User: The target is an AMP-dependent synthetase/ligase domain-containing protein from Euteleostomi, possibly a single domain of it: MLIGDKRKFLSMLLTLKCACNAETMEPTDELSLEAVEYCQQLGSQATKVSDIIGGKDKEIYRSIQEGIDHVNSRAISNAQRIQKWAVLGRDFSIAGGELGPTMKLRRSVVLEMYHKEIESFYTE

The starting binder is a nanobody, numbered sequentially along its chain: QVQLQESGGGLVQAGGSLRLSCAAAGRTDDIYAMGWFRQAPGKEREFVGTMLLISGETYYADSVKGRFIISRDNAKNTVYLQMNSLKPEDTAVYYCAARTRATSPGEYTIYWGQGTQVTVSS

Folding the sequences together gives this model.
Amino acid sequence: MLIGDKRKFLSMLLTLKCACNAETMEPTDELSLEAVEYCQQLGSQATKVSDIIGGKDKEIYRSIQEGIDHVNSRAISNAQRIQKWAVLGRDFSIAGGELGPTMKLRRSVVLEMYHKEIESFYTE
Amino acid sequence: QVQLQESGGGLVQAGGSLRLSCAAAGRTDDIYAMGWFRQAPGKEREFVGTMLLISGETYYADSVKGRFIISRDNAKNTVYLQMNSLKPEDTAVYYCAARTRATSPGEYTIYWGQGTQVTVSS
Repeated sequence: MLIGDKRKFLSMLLTLKCACNAETMEPTDELSLEAVEYCQQLGSQATKVSDIIGGKDKEIYRSIQEGIDHVNSRAISNAQRIQKWAVLGRDFSIAGGELGPTMKLRRSVVLEMYHKEIESFYTE
Repeated sequence: QVQLQESGGGLVQAGGSLRLSCAAAGRTDDIYAMGWFRQAPGKEREFVGTMLLISGETYYADSVKGRFIISRDNAKNTVYLQMNSLKPEDTAVYYCAARTRATSPGEYTIYWGQGTQVTVSS
């Protein structure tokens, strides 16, 4: 999710697609099959979100930064550049409230629930 | 460290109404959303509706829109589910859920209640 409305630069919250607990519908630490395959294409053997986050998986973090650098090469102002980003420890979900019943992302929910992490992007 | 206690379940005839309550106790100052899920026998737990506690914004599953209303009493740390025009298909165990604010690296907790049975007879 891209953040930057009325900010000096853009920031981004990233999630990894995970399997959900069938009983509670909460996202688990297990990457989805699709996400594992994506990691393998990038040279990563990760199967869990906890194997990746906090910069633990250098191949995944390098790939993300390279994609961001590519997008930023087209930016015409500082306000259009993605300067801060984080990979979140849990996927967005219906159980977490980030997704509506139709699996659509609810930006207002994410902005309210992740406020502390988002504000940390904009502090020096 | 948050305890949720649901109440208000029971047996009701189709077309009737019930109001569920969910009281939050413990360290509730980090709770940013409270809402309701339900689980019928042999089915997956499904979303019913939620309220964002700062803005008061609510949103619901399509199957309950216009029939169910979430409200709150901040003085009592309590969230309500007003269920109107009940149908047999609404029969389920109803769970209250409370979600904390995310902290770095996007960690949060969902607290679940023990559930309250709602049975809608035809």

How does it sit?

Advisor: Its CDR2 lies against a target helix at S108, V109 and E112. CDR3 reaches from M113 to E117 on that helix and across to the target's loops around R90 and G96. The framework joins in, with F37 and F47 against target A95, I94 and P101, and W112 against target T24 and E26. None of these binders has been made or tested; all structures and binding effects are predictions. The best design so far serves as the reference.

User: Binder S55 hydrogen-bonds to target E112 through both backbone and side chain, while T103 grazes target E117. How does binding shift, if at all, with S55→G and T103→S?

Advisor: Predicted binding shifts downward, and the variant has no reliable pose. Glycine removes a hydroxyl that bonds to the target, but either substitution could be responsible.

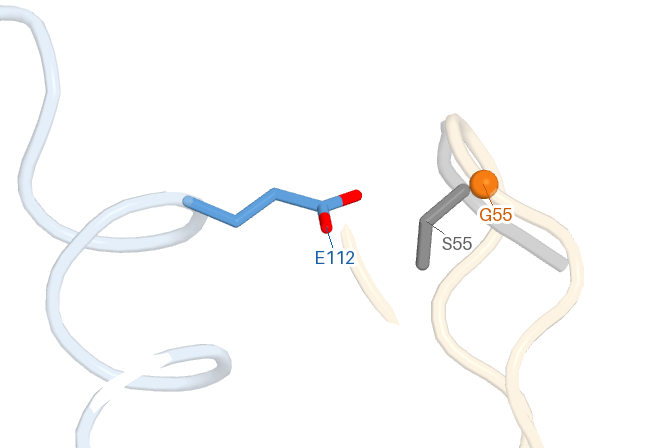
S55→G near target E112, overlaid on the reference pose, with the old side chain gray, the new orange and target residues blue. In every panel, a dashed line is a polar contact in that particular model; the description keeps to bonds found in a majority of the models.

User: Binder Y59 bonds to the backbone of target G97 and rests on R106 and V109. Binder Y108 meets target R90, and I110 meets target E26 and A95. Is binding diminished with Y59→Q, Y108→H and I110→L?

Advisor: Yes, it is predicted to be diminished. The placement becomes uncertain, and with three contact residues changed, none can be singled out.

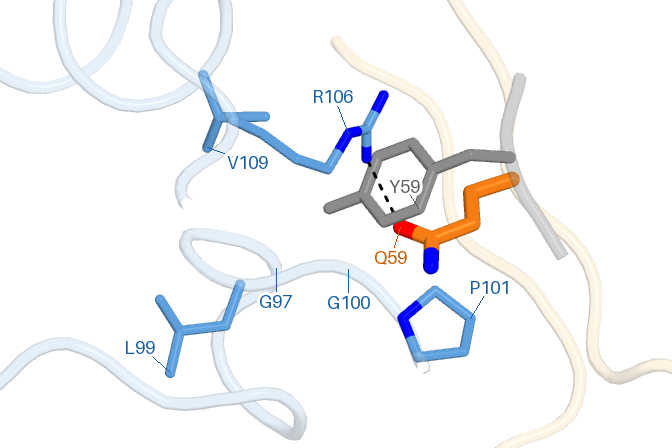
Y59→Q with target G97, G100, P101, R106 and V109.

User: Binder E57 hydrogen-bonds to target S108, and S104 brushes target E117. Should E57→D with S104→G be considered a gain-of-binding variant?

Advisor: No, it loses predicted binding, with no dependable pose. Aspartate has less reach and glycine may loosen CDR3, though neither explanation is isolated.

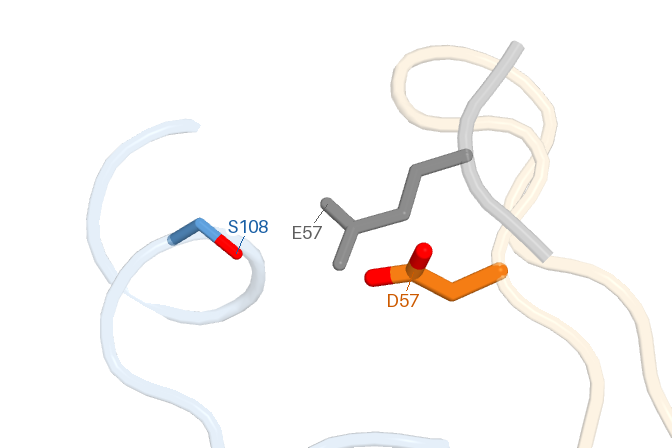
E57→D beside target S108.

User: Binder A102 shares a backbone hydrogen bond with target M113 and rests on Y114; E107 has no lasting contact. Do A102→V and E107→I improve complementarity?

Advisor: Yes, predicted binding improves, and this becomes the reference. V102 keeps the contact with target Y114, without the backbone bond, and I107 skims target G89. Binder Y32 and A33 now meet target M113, and G106 bonds to the G89 backbone, while E57 loses its bond. Added nonpolar bulk or the removed charge may help seat CDR3, but the pair shares the credit.

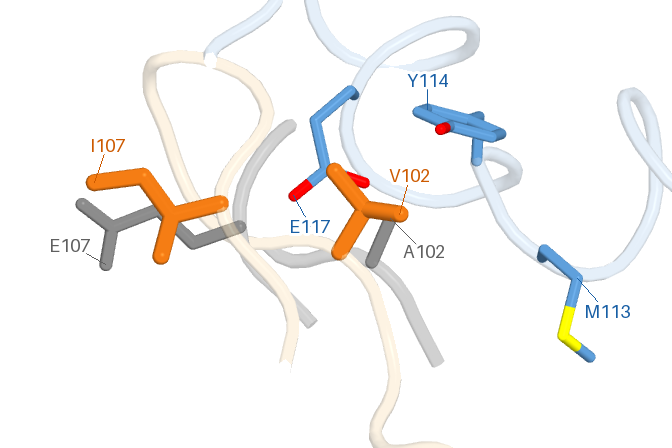
A102→V and E107→I with target M113, Y114 and E117.

User: Binder Y32 touches target M113, and Y108 holds target R90. Binder R99 forms a salt bridge with target E98, bonds to G96 and Y114, and contacts M113. How does binding shift with Y32→A, R99→L and Y108→F?

Advisor: It shifts sharply downward in the prediction, leaving no trustworthy pose. Leucine cannot replace arginine's charge or side-chain hydrogen bonds, a plausible cost, though the other substitutions may contribute.

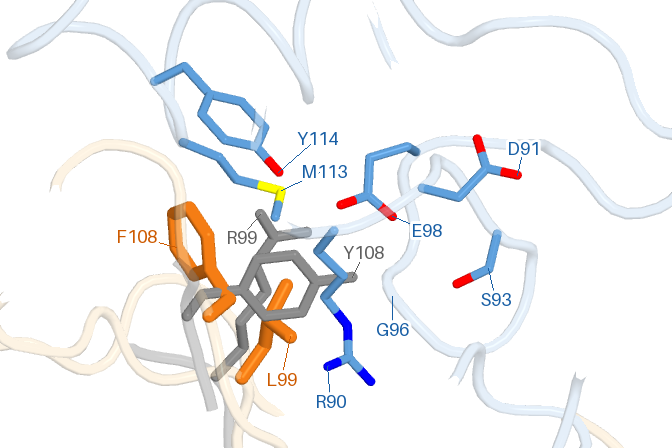
Y108→F and R99→L with target R90, G96, E98, M113 and Y114.

User: Is binding diminished with Y32→V alone, at the CDR1 residue touching target M113?

Advisor: No, predicted binding is enhanced, and V32 is carried forward. Valine still meets target M113, while binder A33 eases away. A compact nonpolar group may fit more comfortably beside the helix, but the contacts do not explain the gain.

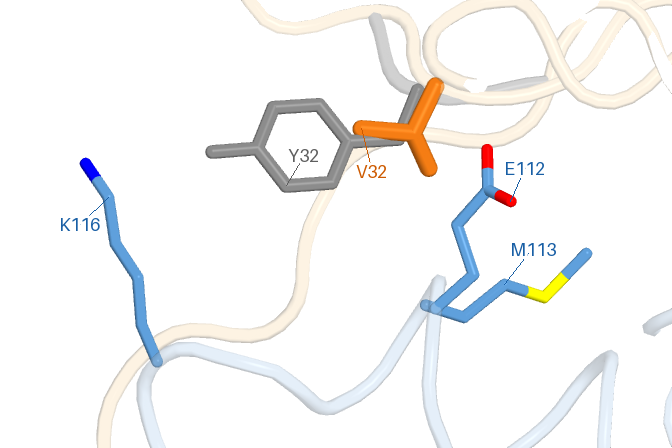
Y32→V with target E112, M113 and K116.

User: Is Y59→N a gain-of-binding variant, given that the tyrosine touches target G97, R106 and V109?

Advisor: No, the computed effect is about neutral, so the reference stays. N59 touches and hydrogen-bonds to target R106. Binder L52 picks up target M113, and E57 regains its bond to target S108. These contacts may offset the lost ring.

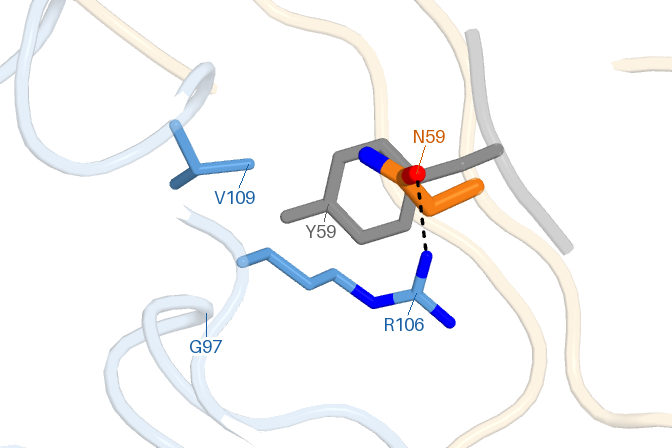
Y59→N with target G97, R106 and V109.

User: Binder T100 has no steady partner. Y108 lies on target R90, bonds to it through its own backbone, and in this reference also bonds to the backbone of target D91. Do T100→G and Y108→F improve complementarity?

Advisor: No, modelled binding worsens greatly. G100 makes no lasting contact, and F108 stays on target R90 without either hydrogen bond. The missing hydroxyl is a reasonable suspect, although glycine could also alter the loop.

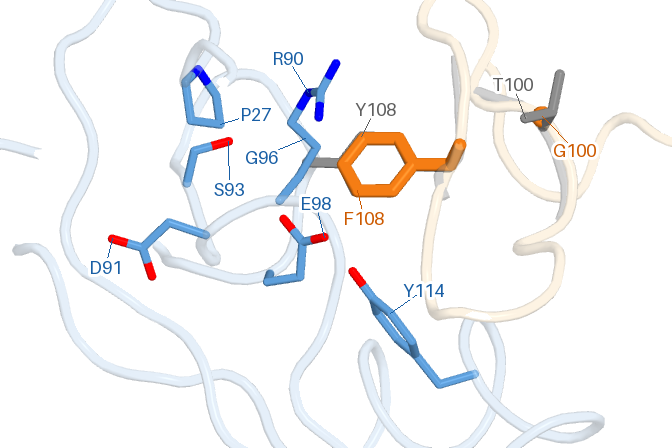
Y108→F and T100→G with target R90, D91, G96, E98 and Y114.

User: How does binding shift with only Y108→H, replacing that tyrosine against target R90 and D91?

Advisor: Predicted binding falls steeply. Histidine only grazes target E26 and R90. Binder I110 gains target G96, but P105 loses its backbone bond to target G89. Tyrosine's larger ring and hydroxyl together seem to steady this stretch of CDR3.

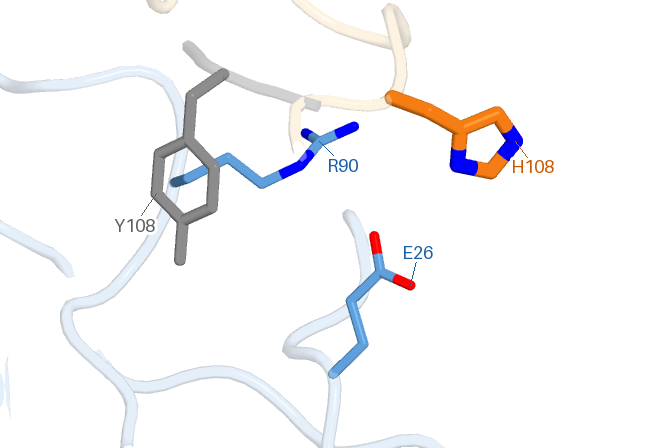
Y108→H near target E26 and R90, with the old binder overlaid on the new pose.

User: Binder A33 has only a light contact with target M113. Is binding diminished with A33→L?

Advisor: No, it is predicted to stay about level, and the reference is kept. Leucine settles against target M113, binder Y59 gains target G100 and P101, and E57 bonds to target S108. However, binder I54 and S55 lose their bonds to target E112, so gains and losses may cancel.

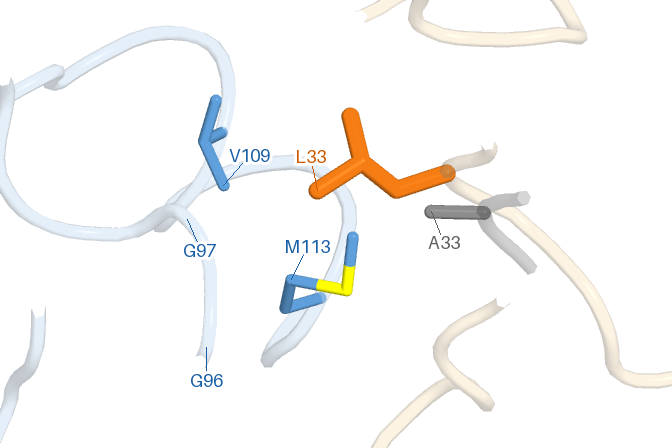
A33→L with target G96, G97, V109 and M113.

User: Binder G106 shares a backbone hydrogen bond with target G89. Does G106→I count as a gain-of-binding variant?

Advisor: No, the predicted loss is large, and no convincing pose emerges. Isoleucine branches right next to the backbone, which may hinder the loop shape needed here.

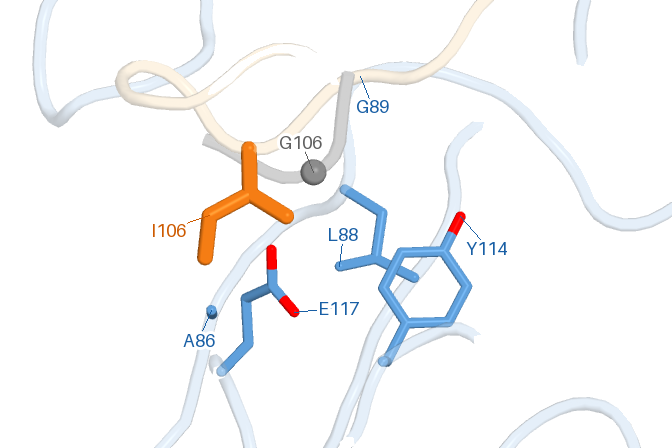
G106→I with target A86, L88, G89, Y114 and E117.

User: Binder S55 bonds to target E112, R99 engages target G96, E98, M113 and Y114, and I107 skims target I53 and G89. Do S55→K, R99→Y and I107→H improve complementarity?

Advisor: No, computed binding is far worse and the placement is unresolved. The salt bridge to target E98 again becomes impossible, though this combination cannot establish the cause.

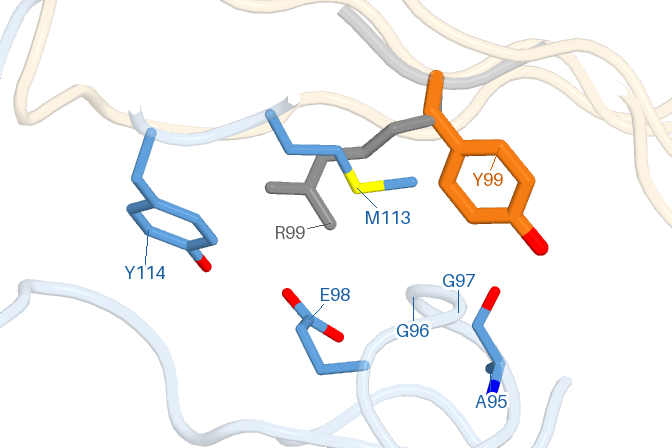
R99→Y, overlaid on the reference pose, with target G96, E98, M113 and Y114.

User: What shift comes with S55→D, Y108→V and I110→L, whose original residues meet target E112, R90 and D91, and E26 and A95, respectively?

Advisor: A large downward one is predicted, without a credible pose. Aspartate could repel target E112, and valine removes the ring lying on R90. Their effects cannot be separated from the leucine's.

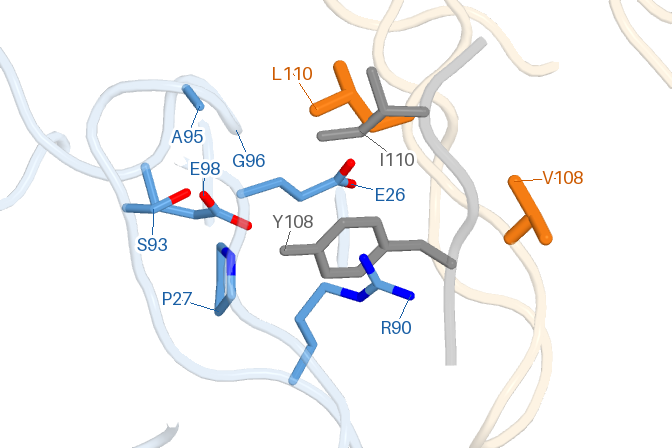
Y108→V and I110→L with target E26, P27, R90, A95 and G96.

User: Binder G106 bonds to target G89, I107 brushes I53 and G89, and Y108 holds R90 and D91. Is binding diminished with G106→Y, I107→R and Y108→F?

Advisor: Yes, in the prediction it is. Y106 keeps the backbone bond and adds target A86, L88 and E117, so a large side chain can fit here. R107 makes only glancing contacts. F108 retains target R90 but loses D91, and binder P105 loses its bond to target G89. Those losses may outweigh the new packing.

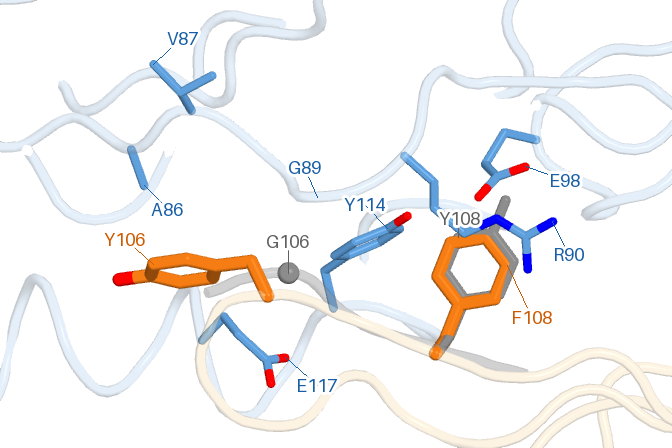
G106→Y and Y108→F with target A86, G89, R90 and E117.

User: Binder T100 lacks a steady contact, P105 touches target I53 and bonds to G89, and Y108 meets target R90 and D91. Is T100→A with P105→G and Y108→F a gain-of-binding variant?

Advisor: No, it loses heavily in predicted binding and has no well-defined pose. Trading rigid proline for glycine may loosen CDR3, compounding the missing tyrosine hydroxyl.

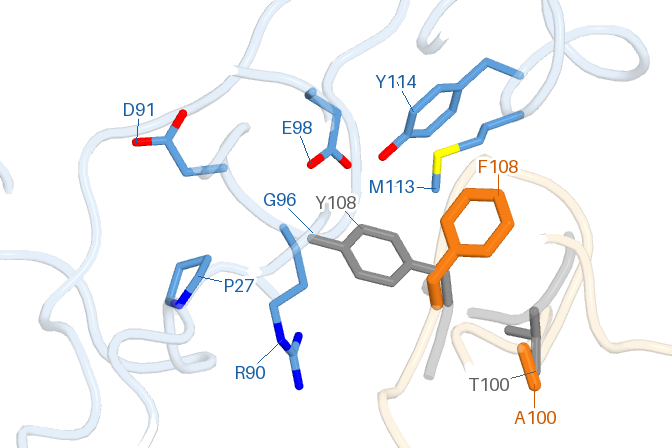
Y108→F and T100→A with target P27, R90, D91, E98 and Y114.

User: Binder L52 rests on target V109 and E112, and G106 bonds to target G89. Do L52→G and G106→V improve complementarity?

Advisor: No, expected binding worsens greatly, and the pose is uncertain. Glycine removes packing against the helix, while valine branches near the backbone as isoleucine does. Either could be costly.

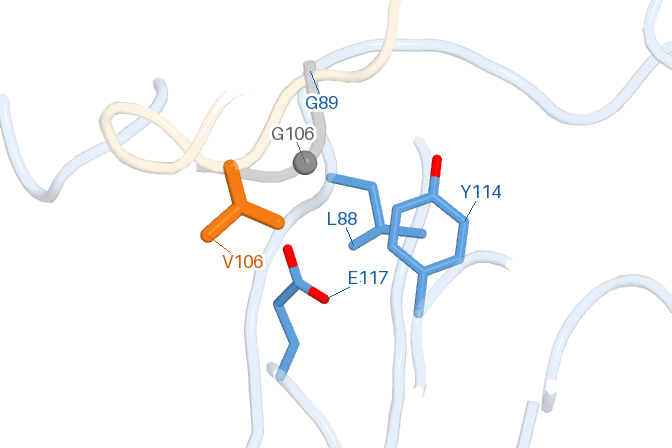
G106→V with target L88, G89, Y114 and E117.

User: How does binding shift with just L52→V, at that same contact with target V109 and E112?

Advisor: Predicted binding drops sharply, with no reliable placement. Valine is also nonpolar but shorter and differently branched, suggesting that leucine's reach and shape matter.

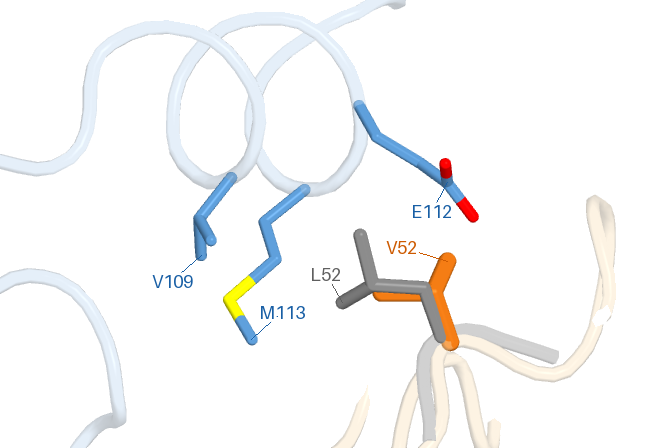
L52→V, overlaid on the reference pose, with target V109, E112 and M113.

User: Binder A33 grazes target M113, Y59 meets target G97, R106 and V109, and T100 has no steady partner. Is binding diminished with A33→L, Y59→N and T100→G?

Advisor: No, predicted binding is enhanced, making this the reference. L33 lies against target G97 and V109, N59 against R106, and G100 skims M113. Binder T50 bonds to target R106, V32 meets E112 and L52 meets S108, while binder I54 and S55 lose their bonds to target E112. Leucine may take over space the tyrosine vacates. A33→L and Y59→N are each neutral alone, and T100→G is never isolated, so the gain belongs to the combination.

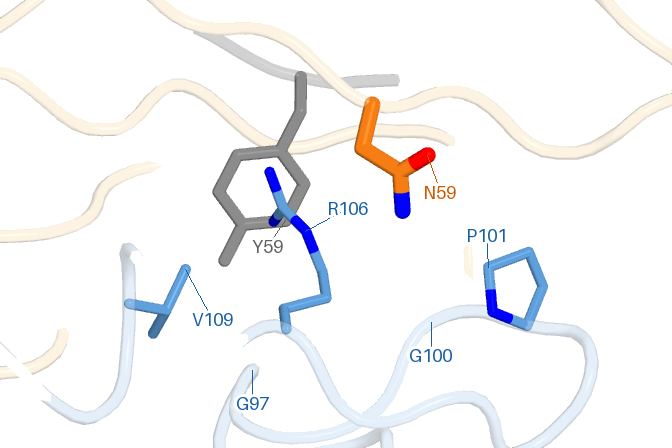
Y59→N with target G97, G100, P101, R106 and V109.

User: Which design is best overall?

Advisor: That one, carrying Y32→V, A33→L, Y59→N, T100→G, A102→V and E107→I. Its predicted binding is far better than the start's, with moderate confidence in the interface.

Its sequence is: QVQLQESGGGLVQAGGSLRLSCAAAGRTDDIVLMGWFRQAPGKEREFVGTMLLISGETNYADSVKGRFIISRDNAKNTVYLQMNSLKPEDTAVYYCAARGRVTSPGIYTIYWGQGTQVTVSS

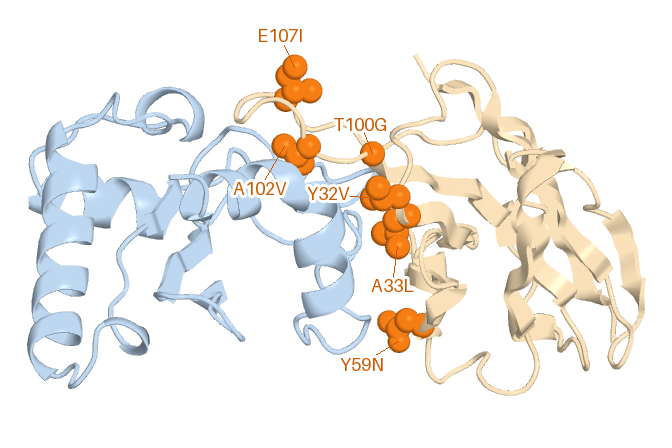
The final complex, with the target pale blue, the binder pale orange and the substituted side chains as orange spheres.

User: What does this target want from a binder?

Advisor: The predictions favor leucine at binder position 52 against the target helix, and tyrosine at 108 against target R90. They favor keeping R99 paired with target E98, although it is only ever replaced in combination. Framework F37, F47 and W112, never varied, cover the target's loops alongside I110.

Compact valine suits binder position 32, and nonpolar V102 and I107 are favored as a pair. L33, N59 and G100 are favored together, with polar T50 and acidic E57 meeting target R106. The hydrogen bonds from binder I54 and S55 appear dispensable in that arrangement, where binder R101 forms a salt bridge with target E112.

The predictions argue against shortening binder L52, replacing Y108, or putting a side chain that branches near the backbone at G106.